# Shaping an antibody against rice sulfhydryl oxidase 1

The target is the ERV/ALR sulfhydryl oxidase domain of sulfhydryl oxidase 1 from Oryza sativa subsp. japonica: SKSETRGFSCGLWVLMHSLTVRIGDGESQSTFTSICDFIHNFFICEECRKHFYEMCSSVSAPFRTARELSLWLWSTHNKVNMRLMKEEKDMGTGDPLFPKVTW

The starting binder is an antibody Fv: VH: QVQLVESGGGVVQPGRSLRLSCAASGFTFRYASMHWVRQAPGKGLEWVAVIEGYDGKTYSVDSVKGRFTISRDNSKNTLFLQMNSLRAEDTAVYYCAKLSVSIFGGFSMAVWGQGTTVTVSS VL: QSVLTQPPSVSAAPGQKVTISCSGSSSNIGRYDVSWYQQLPGTAPKLLIYDNNERPSGIPDRFSGSKSGTSTTLGITGLQTGDEADYYCGTTLGNRLVYVFGGGTKLTVL

Co-folded model of the target and the binder:
Amino acid sequence: SKSETRGFSCGLWVLMHSLTVRIGDGESQSTFTSICDFIHNFFICEECRKHFYEMCSSVSAPFRTARELSLWLWSTHNKVNMRLMKEEKDMGTGDPLFPKVTW
Amino acid sequence: QVQLVESGGGVVQPGRSLRLSCAASGFTFRYASMHWVRQAPGKGLEWVAVIEGYDGKTYSVDSVKGRFTISRDNSKNTLFLQMNSLRAEDTAVYYCAKLSVSIFGGFSMAVWGQGTTVTVSS
Amino acid sequence: QSVLTQPPSVSAAPGQKVTISCSGSSSNIGRYDVSWYQQLPGTAPKLLIYDNNERPSGIPDRFSGSKSGTSTTLGITGLQTGDEADYYCGTTLGNRLVYVFGGGTKLTVL
């Protein structure tokens, strides 16, 4: 169940990133909303869901292009990885729960 | 730019009601957890209530439970505080604040409004 | 009776260094990241430090934060008369995003 939980979370990130590279610019804002609502309702870690939703709140303007959304998602993914690495270091594990990605 | 503007304060008698509003702009309001924080004259900050952006759940400090209700209208980007059965000790400047998350996932009250003054006096 | 305990006041001369403490418990400061807020006279509070020791853009590096166990400290070096303000520590309580502030510390620059 722990390894299934990690595999599920990695699959979610792959799905979300794949969406941002397959949409047209006119779909960017609706896709952002769908990602945030999907994570809000279906991501398994409640604390992670609350953190993600608050990161969604920080978006100040509608996304105009798929590239803007994709960059936001990668930046957000990196923030999640940084938080998880810090928590694991604080608990003595040291390994991130999600793949680290930087731009 | 992120902005919060409170309104609705005034002078009222004990036992009466007042509704505060907070107009928000510059962020995706419906996802944000929003707070009310008050400060009695000459006193420190007291957290009053939160409405979570995640699932709309609300929590409040014990001294206002049953009397104050926090709510929001996401279509108008507006936060509310309904204050019933007001008491002299509710006299304060009321601030709305937006919770923000840092790169490392810590939460802080990063944005504050200017405050609106509520005076409860006979 | 604040959950987070701060001294009511501190004072120091211009150019000097001052520290403001904030004490809590394992259920708050010992578990969650701490923020510090500055409230200049007649104004709304402003975020000064987040994540225990990080500065928002525009906050000079003479303001610093640290945390050890269940205590956190705001440090201010090179004191200026414009630093005269009330300072509050704050943190969330659990995953419900409930928040708590310390009782506040009045800094007087003499």

The site is mostly helical. Heavy CDR1 lies against the target's F32, C36, D37, Y53, E54, C56 and S57, while heavy CDR2 and light CDR3 meet at K50. Heavy CDR3 reaches from H51, E54 and M55 across to K79, M82 and K86.

Antibody residues are always marked heavy or light, and unmarked residues belong to the target. Numbering is sequential along each chain. Each candidate is made from and compared with the baseline, the best design so far. All structures and outcomes here are computed predictions, untested by experiment.

## The middle of the site, around H51 and E54

Q: Heavy F27 grazes S57, V59 and S60, heavy K98 hydrogen-bonds to S57, and heavy F107 rests on H51 and E54. What follows from heavy F27R, heavy K98H and heavy F107H?

A: This candidate is expected to be a weaker binder, so the baseline stays. Its position on the target cannot be modelled reliably, leaving no contacts to explain why.

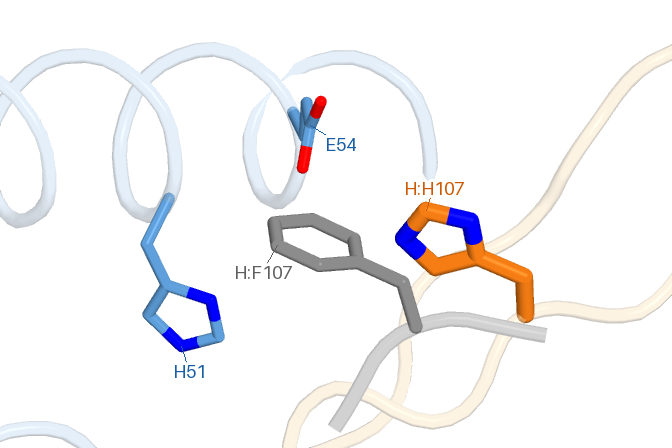
Heavy F107H beside H51 and E54, with the old side chain gray, the new one orange and target residues blue. Only one of the repeated predictions is pictured each time, with dashes for its possible hydrogen bonds; the text follows the consensus of the predictions, so the two can differ.

Q: Heavy A32 brushes E54 and S57, heavy F107 lies on H51 and E54, and the backbone of light N95 hydrogen-bonds to K50. What about heavy A32Q, heavy F107K and light N95Q?

A: The changes are predicted to impair binding greatly, again without a trustworthy structure. Both candidates so far make heavy 107 polar, which may matter, but neither isolates that change.

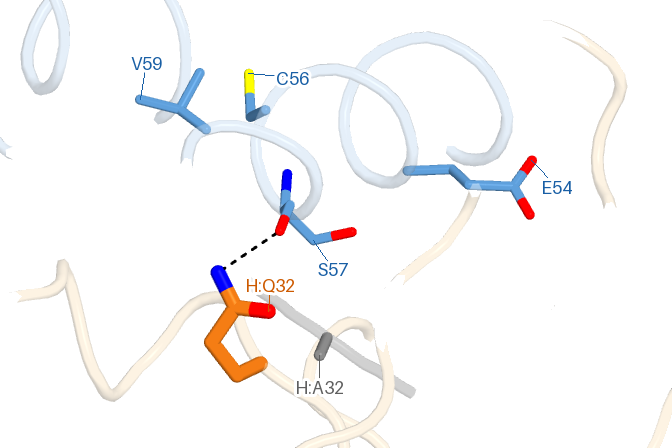
Heavy A32Q with E54, C56, S57 and V59.

## The CDR3 loops and their neighbours

Q: Heavy I103 leans against K79 and M82. What does heavy I103D do?

A: It is predicted to improve binding and enters the baseline. The aspartate still lies against K79 and adds a salt bridge to it, so charge pairing is the likely benefit.

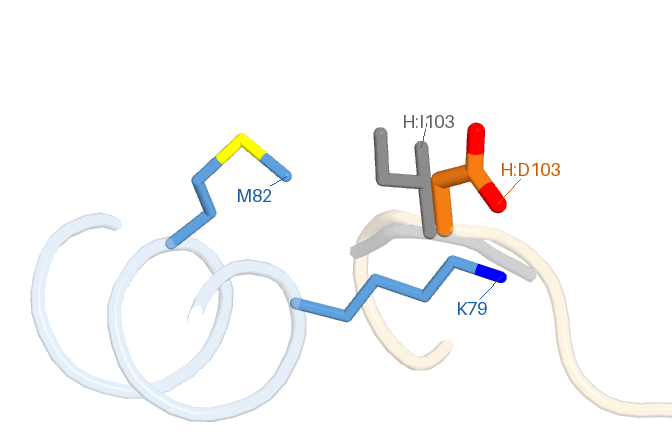
Heavy I103D with K79 and M82.

Q: Light R96 only just reaches K50. How does light R96L fare?

A: The result is expected to be a stronger binder, and the change is kept. Leucine settles against E47. The gain may come from that packing, from removing a positive charge near K50, or both.

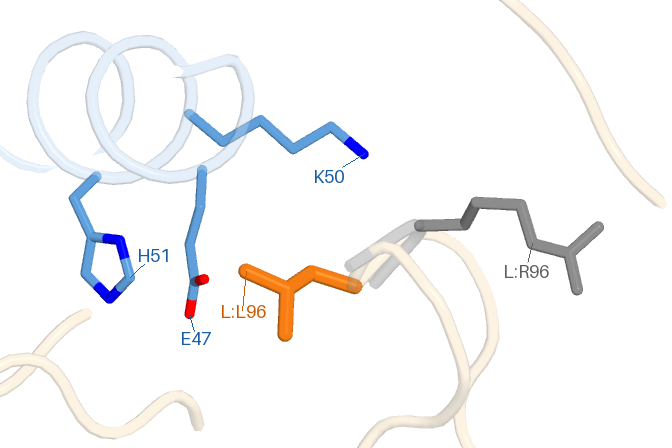
Light R96L with E47, K50 and H51.

Q: Heavy D103 pairs with K79, heavy F107 covers H51 and E54, and light L97 touches K50. What comes of heavy D103V, heavy F107L and light L97F?

A: Predicted binding is about the same, and the baseline holds. Heavy V103 trades the salt bridge for contact with the target's W103, heavy L107 touches only H51, and light F97 spans K50 and E54. Gains and losses may cancel.

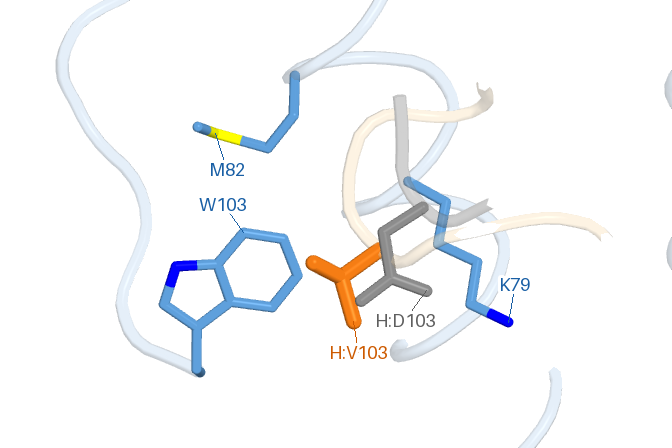
Heavy D103V with the target's K79, M82 and W103.

Q: Heavy Y54 sits against H40 and Y53. What if heavy F107L and light L97F come with heavy Y54G instead?

A: This trio is predicted to improve binding, and all three changes carry forward. Heavy G54 scarcely meets Y53, heavy L107 contacts H51 and E54, and light F97 again extends to E54. That broader contact may help, although the credit cannot be divided.

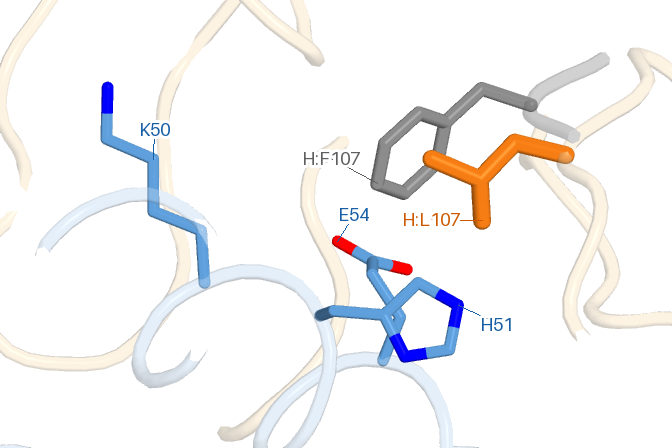
Heavy F107L with K50, H51 and E54.

Q: Heavy M109 has no lasting target contact, light N95 hydrogen-bonds to K50, and light L96 rests on E47 and H51. What happens with heavy M109I, light N95E and light L96N?

A: Binding is expected to be essentially unchanged, so none is kept. Light E95 lies along E46, E47 and K50, but repulsion from E47 and the reduced packing of light N96 may offset this.

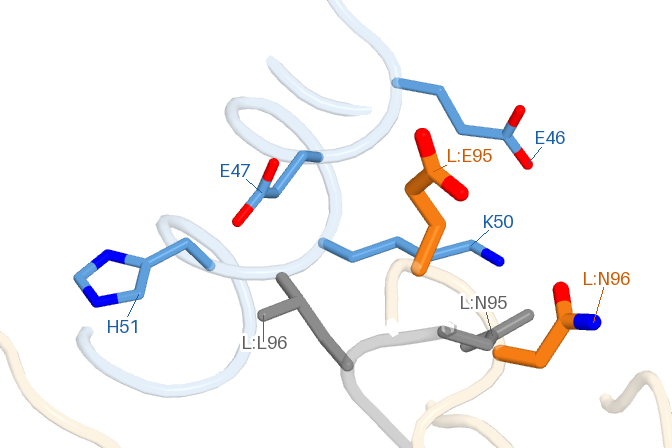
Light N95E and light L96N with E46, E47, K50 and H51.

Q: Heavy G54 skims Y53, heavy L107 contacts H51 and E54, and light L96 contacts E47 and H51. Where do heavy G54P, heavy L107F and light L96G lead?

A: They are predicted to impair binding and are dropped. Both new heavy side chains touch more of the target, but light G96 only grazes E46, and heavy E52 loses its salt bridge to K50. Those losses plausibly outweigh the added packing.

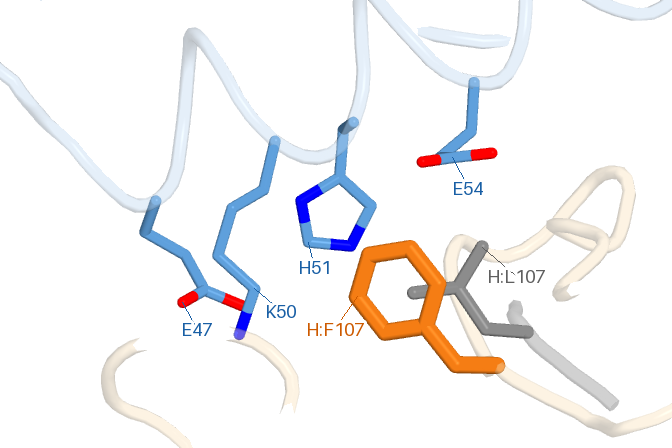
Heavy L107F with E47, K50, H51 and E54.

## Heavy CDR1 and the light chain's periphery

Q: Heavy Y31 nestles among F32, C36, Y53, C56 and S57, while light D33 pairs with K86 near D90. What is the effect of heavy Y31S with light D33E?

A: A weaker binder is expected, and the baseline stands. Light E33 keeps the salt bridge, but heavy S31 no longer reaches F32 or C36. Serine is probably too small to cover this hydrophobic patch.

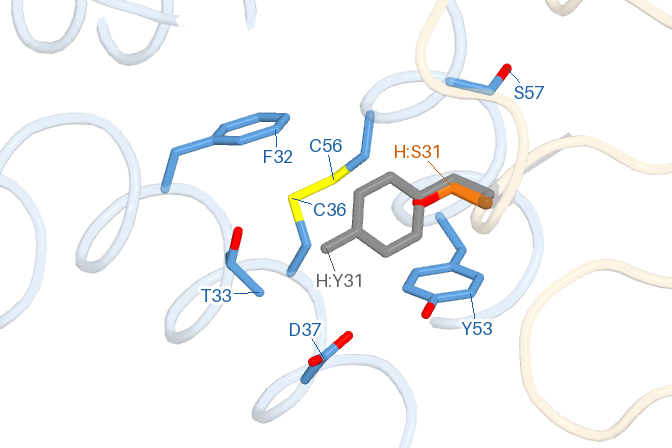
Heavy Y31S with target residues including F32, C36, Y53, C56 and S57.

Q: Light E54, light T92 and light Y99 make no consistent contact with the target. What do light E54Q, light T92L and light Y99W do?

A: They are predicted to improve binding slightly and join the baseline. The new residues make no consistent contact either, though heavy L99 now meets the target's E54. Any effect is presumably indirect.

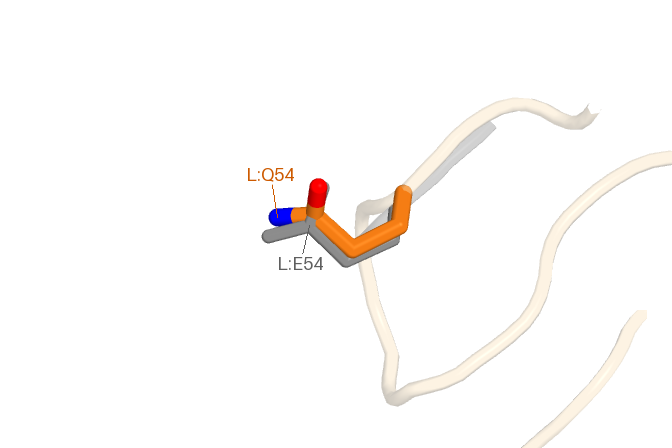
Light E54Q, with no target residue near enough to draw.

## Around K50 and the helix bearing M82

Q: Heavy E52 forms a salt bridge with K50, which light L96 and light F97 also touch. How do heavy E52R, light L96N and light F97Y turn out?

A: The candidate is expected to be a much weaker binder and is set aside. Heavy R52 puts positive charge beside K50, and light N96 hardly reaches it. Light Y97 hydrogen-bonds to the K50 backbone, but this probably cannot make up for turning attraction into repulsion.

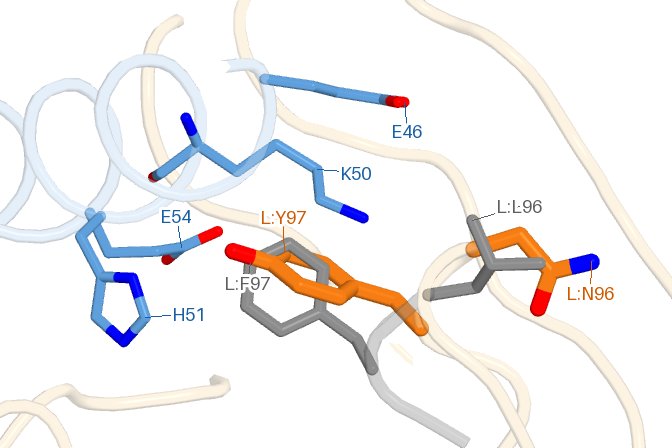
Light F97Y and light L96N with E46, K50, H51 and E54.

Q: Heavy F104 rests on M82. What about heavy F104I alone?

A: Predicted binding hardly moves, so phenylalanine stays. Isoleucine contacts M82 and K86, suggesting that an aliphatic side chain serves about as well as a ring here.

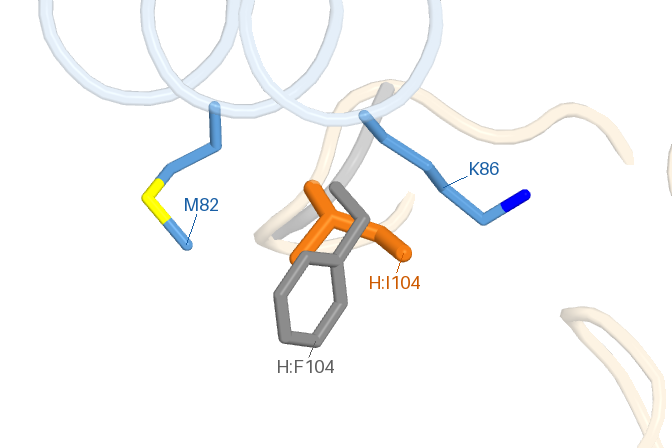
Heavy F104I with M82 and K86.

Q: Heavy R30 pairs with D37, the backbone of heavy G105 hydrogen-bonds to H51, and light L96 touches K50. What follows from heavy R30E, heavy G105Y and light L96Q?

A: Together they are predicted to impair binding severely, and none is kept. Heavy Y105 gains packing against K79, M82 and R83, and light Q96 hydrogen-bonds to K50, but heavy E30 now faces the like charge of D37. That reversal is a plausible cause, though it is not isolated.

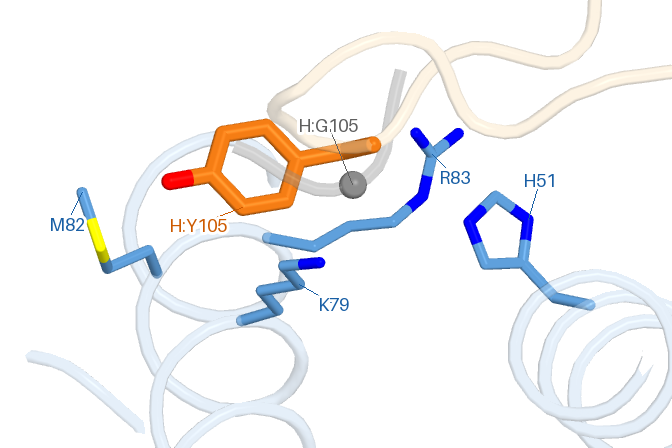
Heavy G105Y with H51, K79, M82 and R83.

Q: In this baseline, heavy G54 brushes H40 and Y53, heavy D103 only grazes K79 and M82, and light F97 lies on K50. What if heavy G54Y, heavy D103I and light F97L restore the starting residues?

A: The reversal is predicted to impair binding, so the baseline remains. Heavy Y54 gains packing and a hydrogen bond to the D37 backbone, while the other two positions touch what they did before. These contacts do not explain the decline.

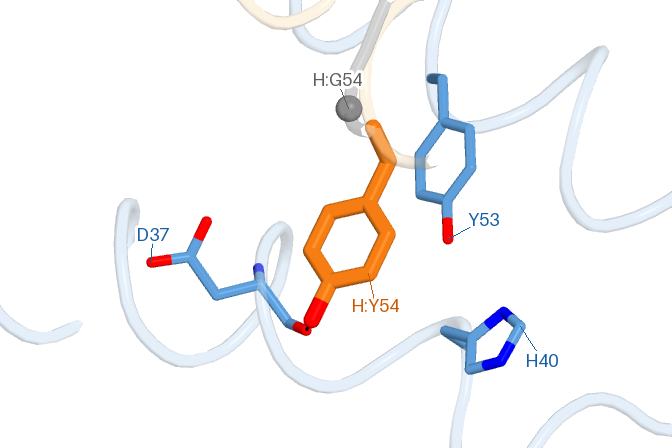
Heavy G54Y with D37, H40 and Y53.

Q: Heavy E52 and light L96 both engage K50, while light L93 has no stable target contact. What comes of heavy E52R, light L93E and light L96N?

A: A far weaker binder is expected, and the changes are dropped. Heavy R52 pairs with E46 instead of K50, and light N96 is left at the fringe of K50. Since light L96N also appears in an earlier, neutral candidate, suspicion falls mainly on heavy E52R.

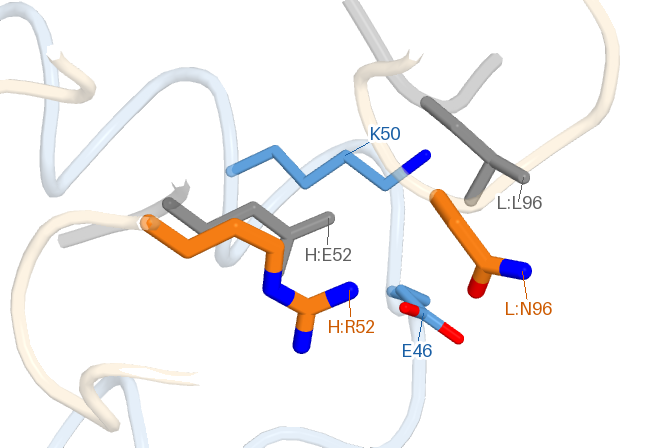
Light L96N and heavy E52R with E46 and K50.

Q: Neither light L93 nor light V98 consistently touches the target. What happens when light L93E is paired with light V98P?

A: The pair is predicted to improve binding and is carried forward. Neither new residue makes a lasting contact, but light Y32 gains a hydrogen bond to E47, and the light L96 backbone gains one to K50. Proline restricts backbone motion, so the pair may act by shaping the loop.

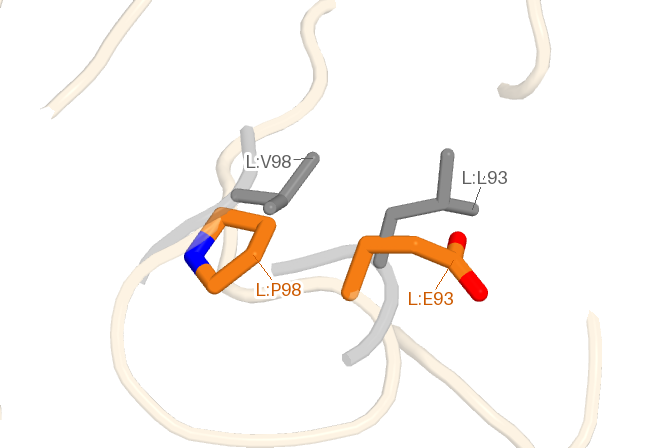
Light L93E and light V98P, with no target residue near enough to draw.

## The surface around E54 and M55

Q: Heavy V101 lies against E54 and M55, and light N52 just reaches K86. How do heavy V101N and light N52D fare?

A: This is expected to be a slightly weaker binder, and the baseline holds. Heavy N101 adds a hydrogen bond to the M55 backbone, and light D52 forms a salt bridge with K86. Hydrogen bonds lost elsewhere, to H51 and E47, may outweigh them, as may the cost of stripping water from polar groups.

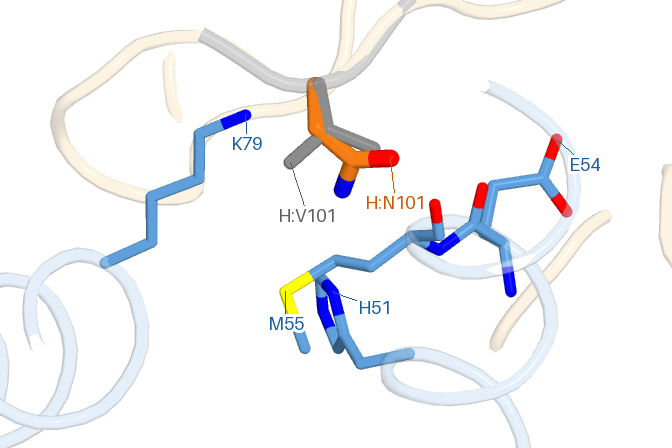
Heavy V101N with H51, E54, M55 and K79.

Q: Heavy S33 hydrogen-bonds to E54 through both backbone and side chain, and light Y32 hydrogen-bonds to E47. What do heavy S33N and light Y32S do?

A: They are predicted to impair binding greatly and are not kept. Heavy N33 retains a side-chain bond to E54 but loses the backbone one, light S32 falls out of contact, and heavy E52 loses its K50 salt bridge. The larger asparagine may disturb a close fit, though either change could contribute.

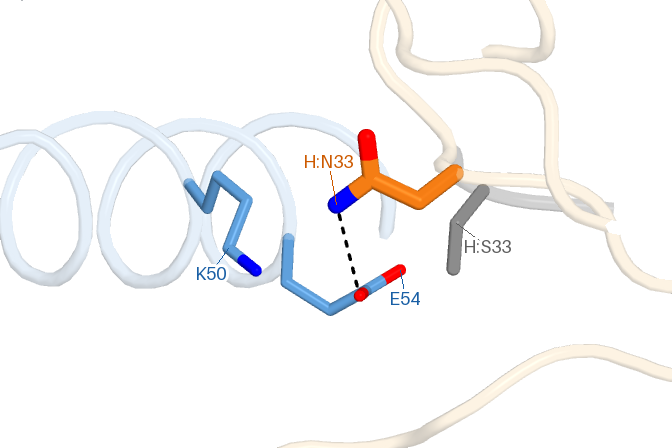
Heavy S33N with K50 and E54.

Q: Heavy S33 holds E54 as before, and heavy G53 skims H40 and Y53. What about heavy S33D with heavy G53K?

A: The candidate is expected to be a much weaker binder and is set aside. Heavy D33 pairs with K50, and heavy K53 hydrogen-bonds to H40. However, the aspartate puts negative charge beside E54, where serine offers a hydrogen bond, and that probably costs more than the new contacts return.

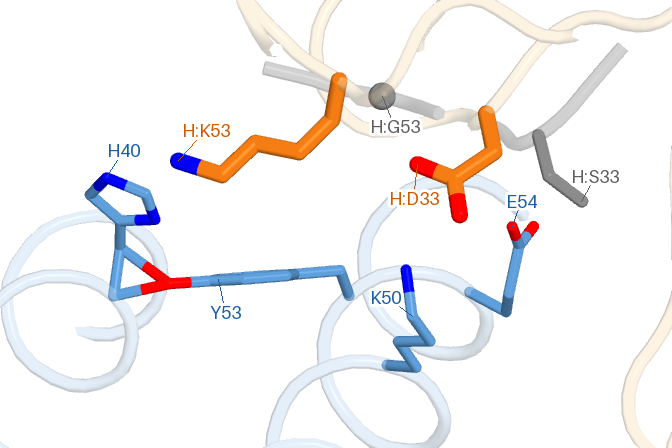
Heavy S33D and heavy G53K with H40, K50, Y53 and E54.

## The whole interface

The best design overall is the baseline reached with light L93E and light V98P: VH: QVQLVESGGGVVQPGRSLRLSCAASGFTFRYASMHWVRQAPGKGLEWVAVIEGGDGKTYSVDSVKGRFTISRDNSKNTLFLQMNSLRAEDTAVYYCAKLSVSDFGGLSMAVWGQGTTVTVSS VL: QSVLTQPPSVSAAPGQKVTISCSGSSSNIGRYDVSWYQQLPGTAPKLLIYDNNQRPSGIPDRFSGSKSGTSTTLGITGLQTGDEADYYCGTLEGNLFPWVFGGGTKLTVL

Its heavy chain carries Y54G, I103D and F107L, and its light chain carries E54Q, T92L, L93E, R96L, L97F, V98P and Y99W. It is expected to be a far stronger binder than the start, and its interface is modelled with confidence.

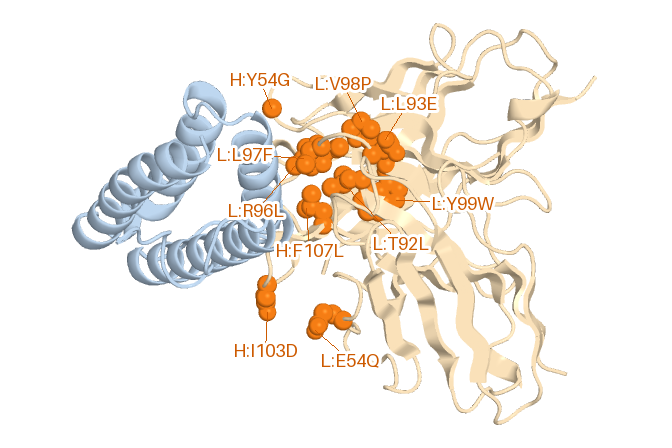
The final complex, with the target pale blue, the binder pale orange and side chains that differ from the start as orange spheres.

What does this target want? Most changes come in groups, so the preferences are largely inferred. The predictions favor keeping a heavy-chain core: a positive heavy R30 opposite D37, an aromatic heavy Y31 over F32 and C36, a small hydrogen-bonding heavy S33 at E54, and an acidic heavy E52 against K50.

Around that core, they favor nonpolar side chains along the stretch from E47 to M55, supplied by light L96, light F97, heavy V101 and heavy L107. Aspartate is preferred to isoleucine at heavy 103, although its salt bridge to K79 comes and goes. Heavy 104 accepts phenylalanine or isoleucine, and heavy 54 can do without a side chain. Light CDR3 residues that make no direct contact also appear to matter.

The predictions disfavor reversing the charge at heavy 30 or heavy 52, shrinking heavy 31, enlarging or charging heavy 33 and, less certainly, making heavy 107 polar. On this surface, new contacts seldom appear to repay the loss of a well-matched existing one.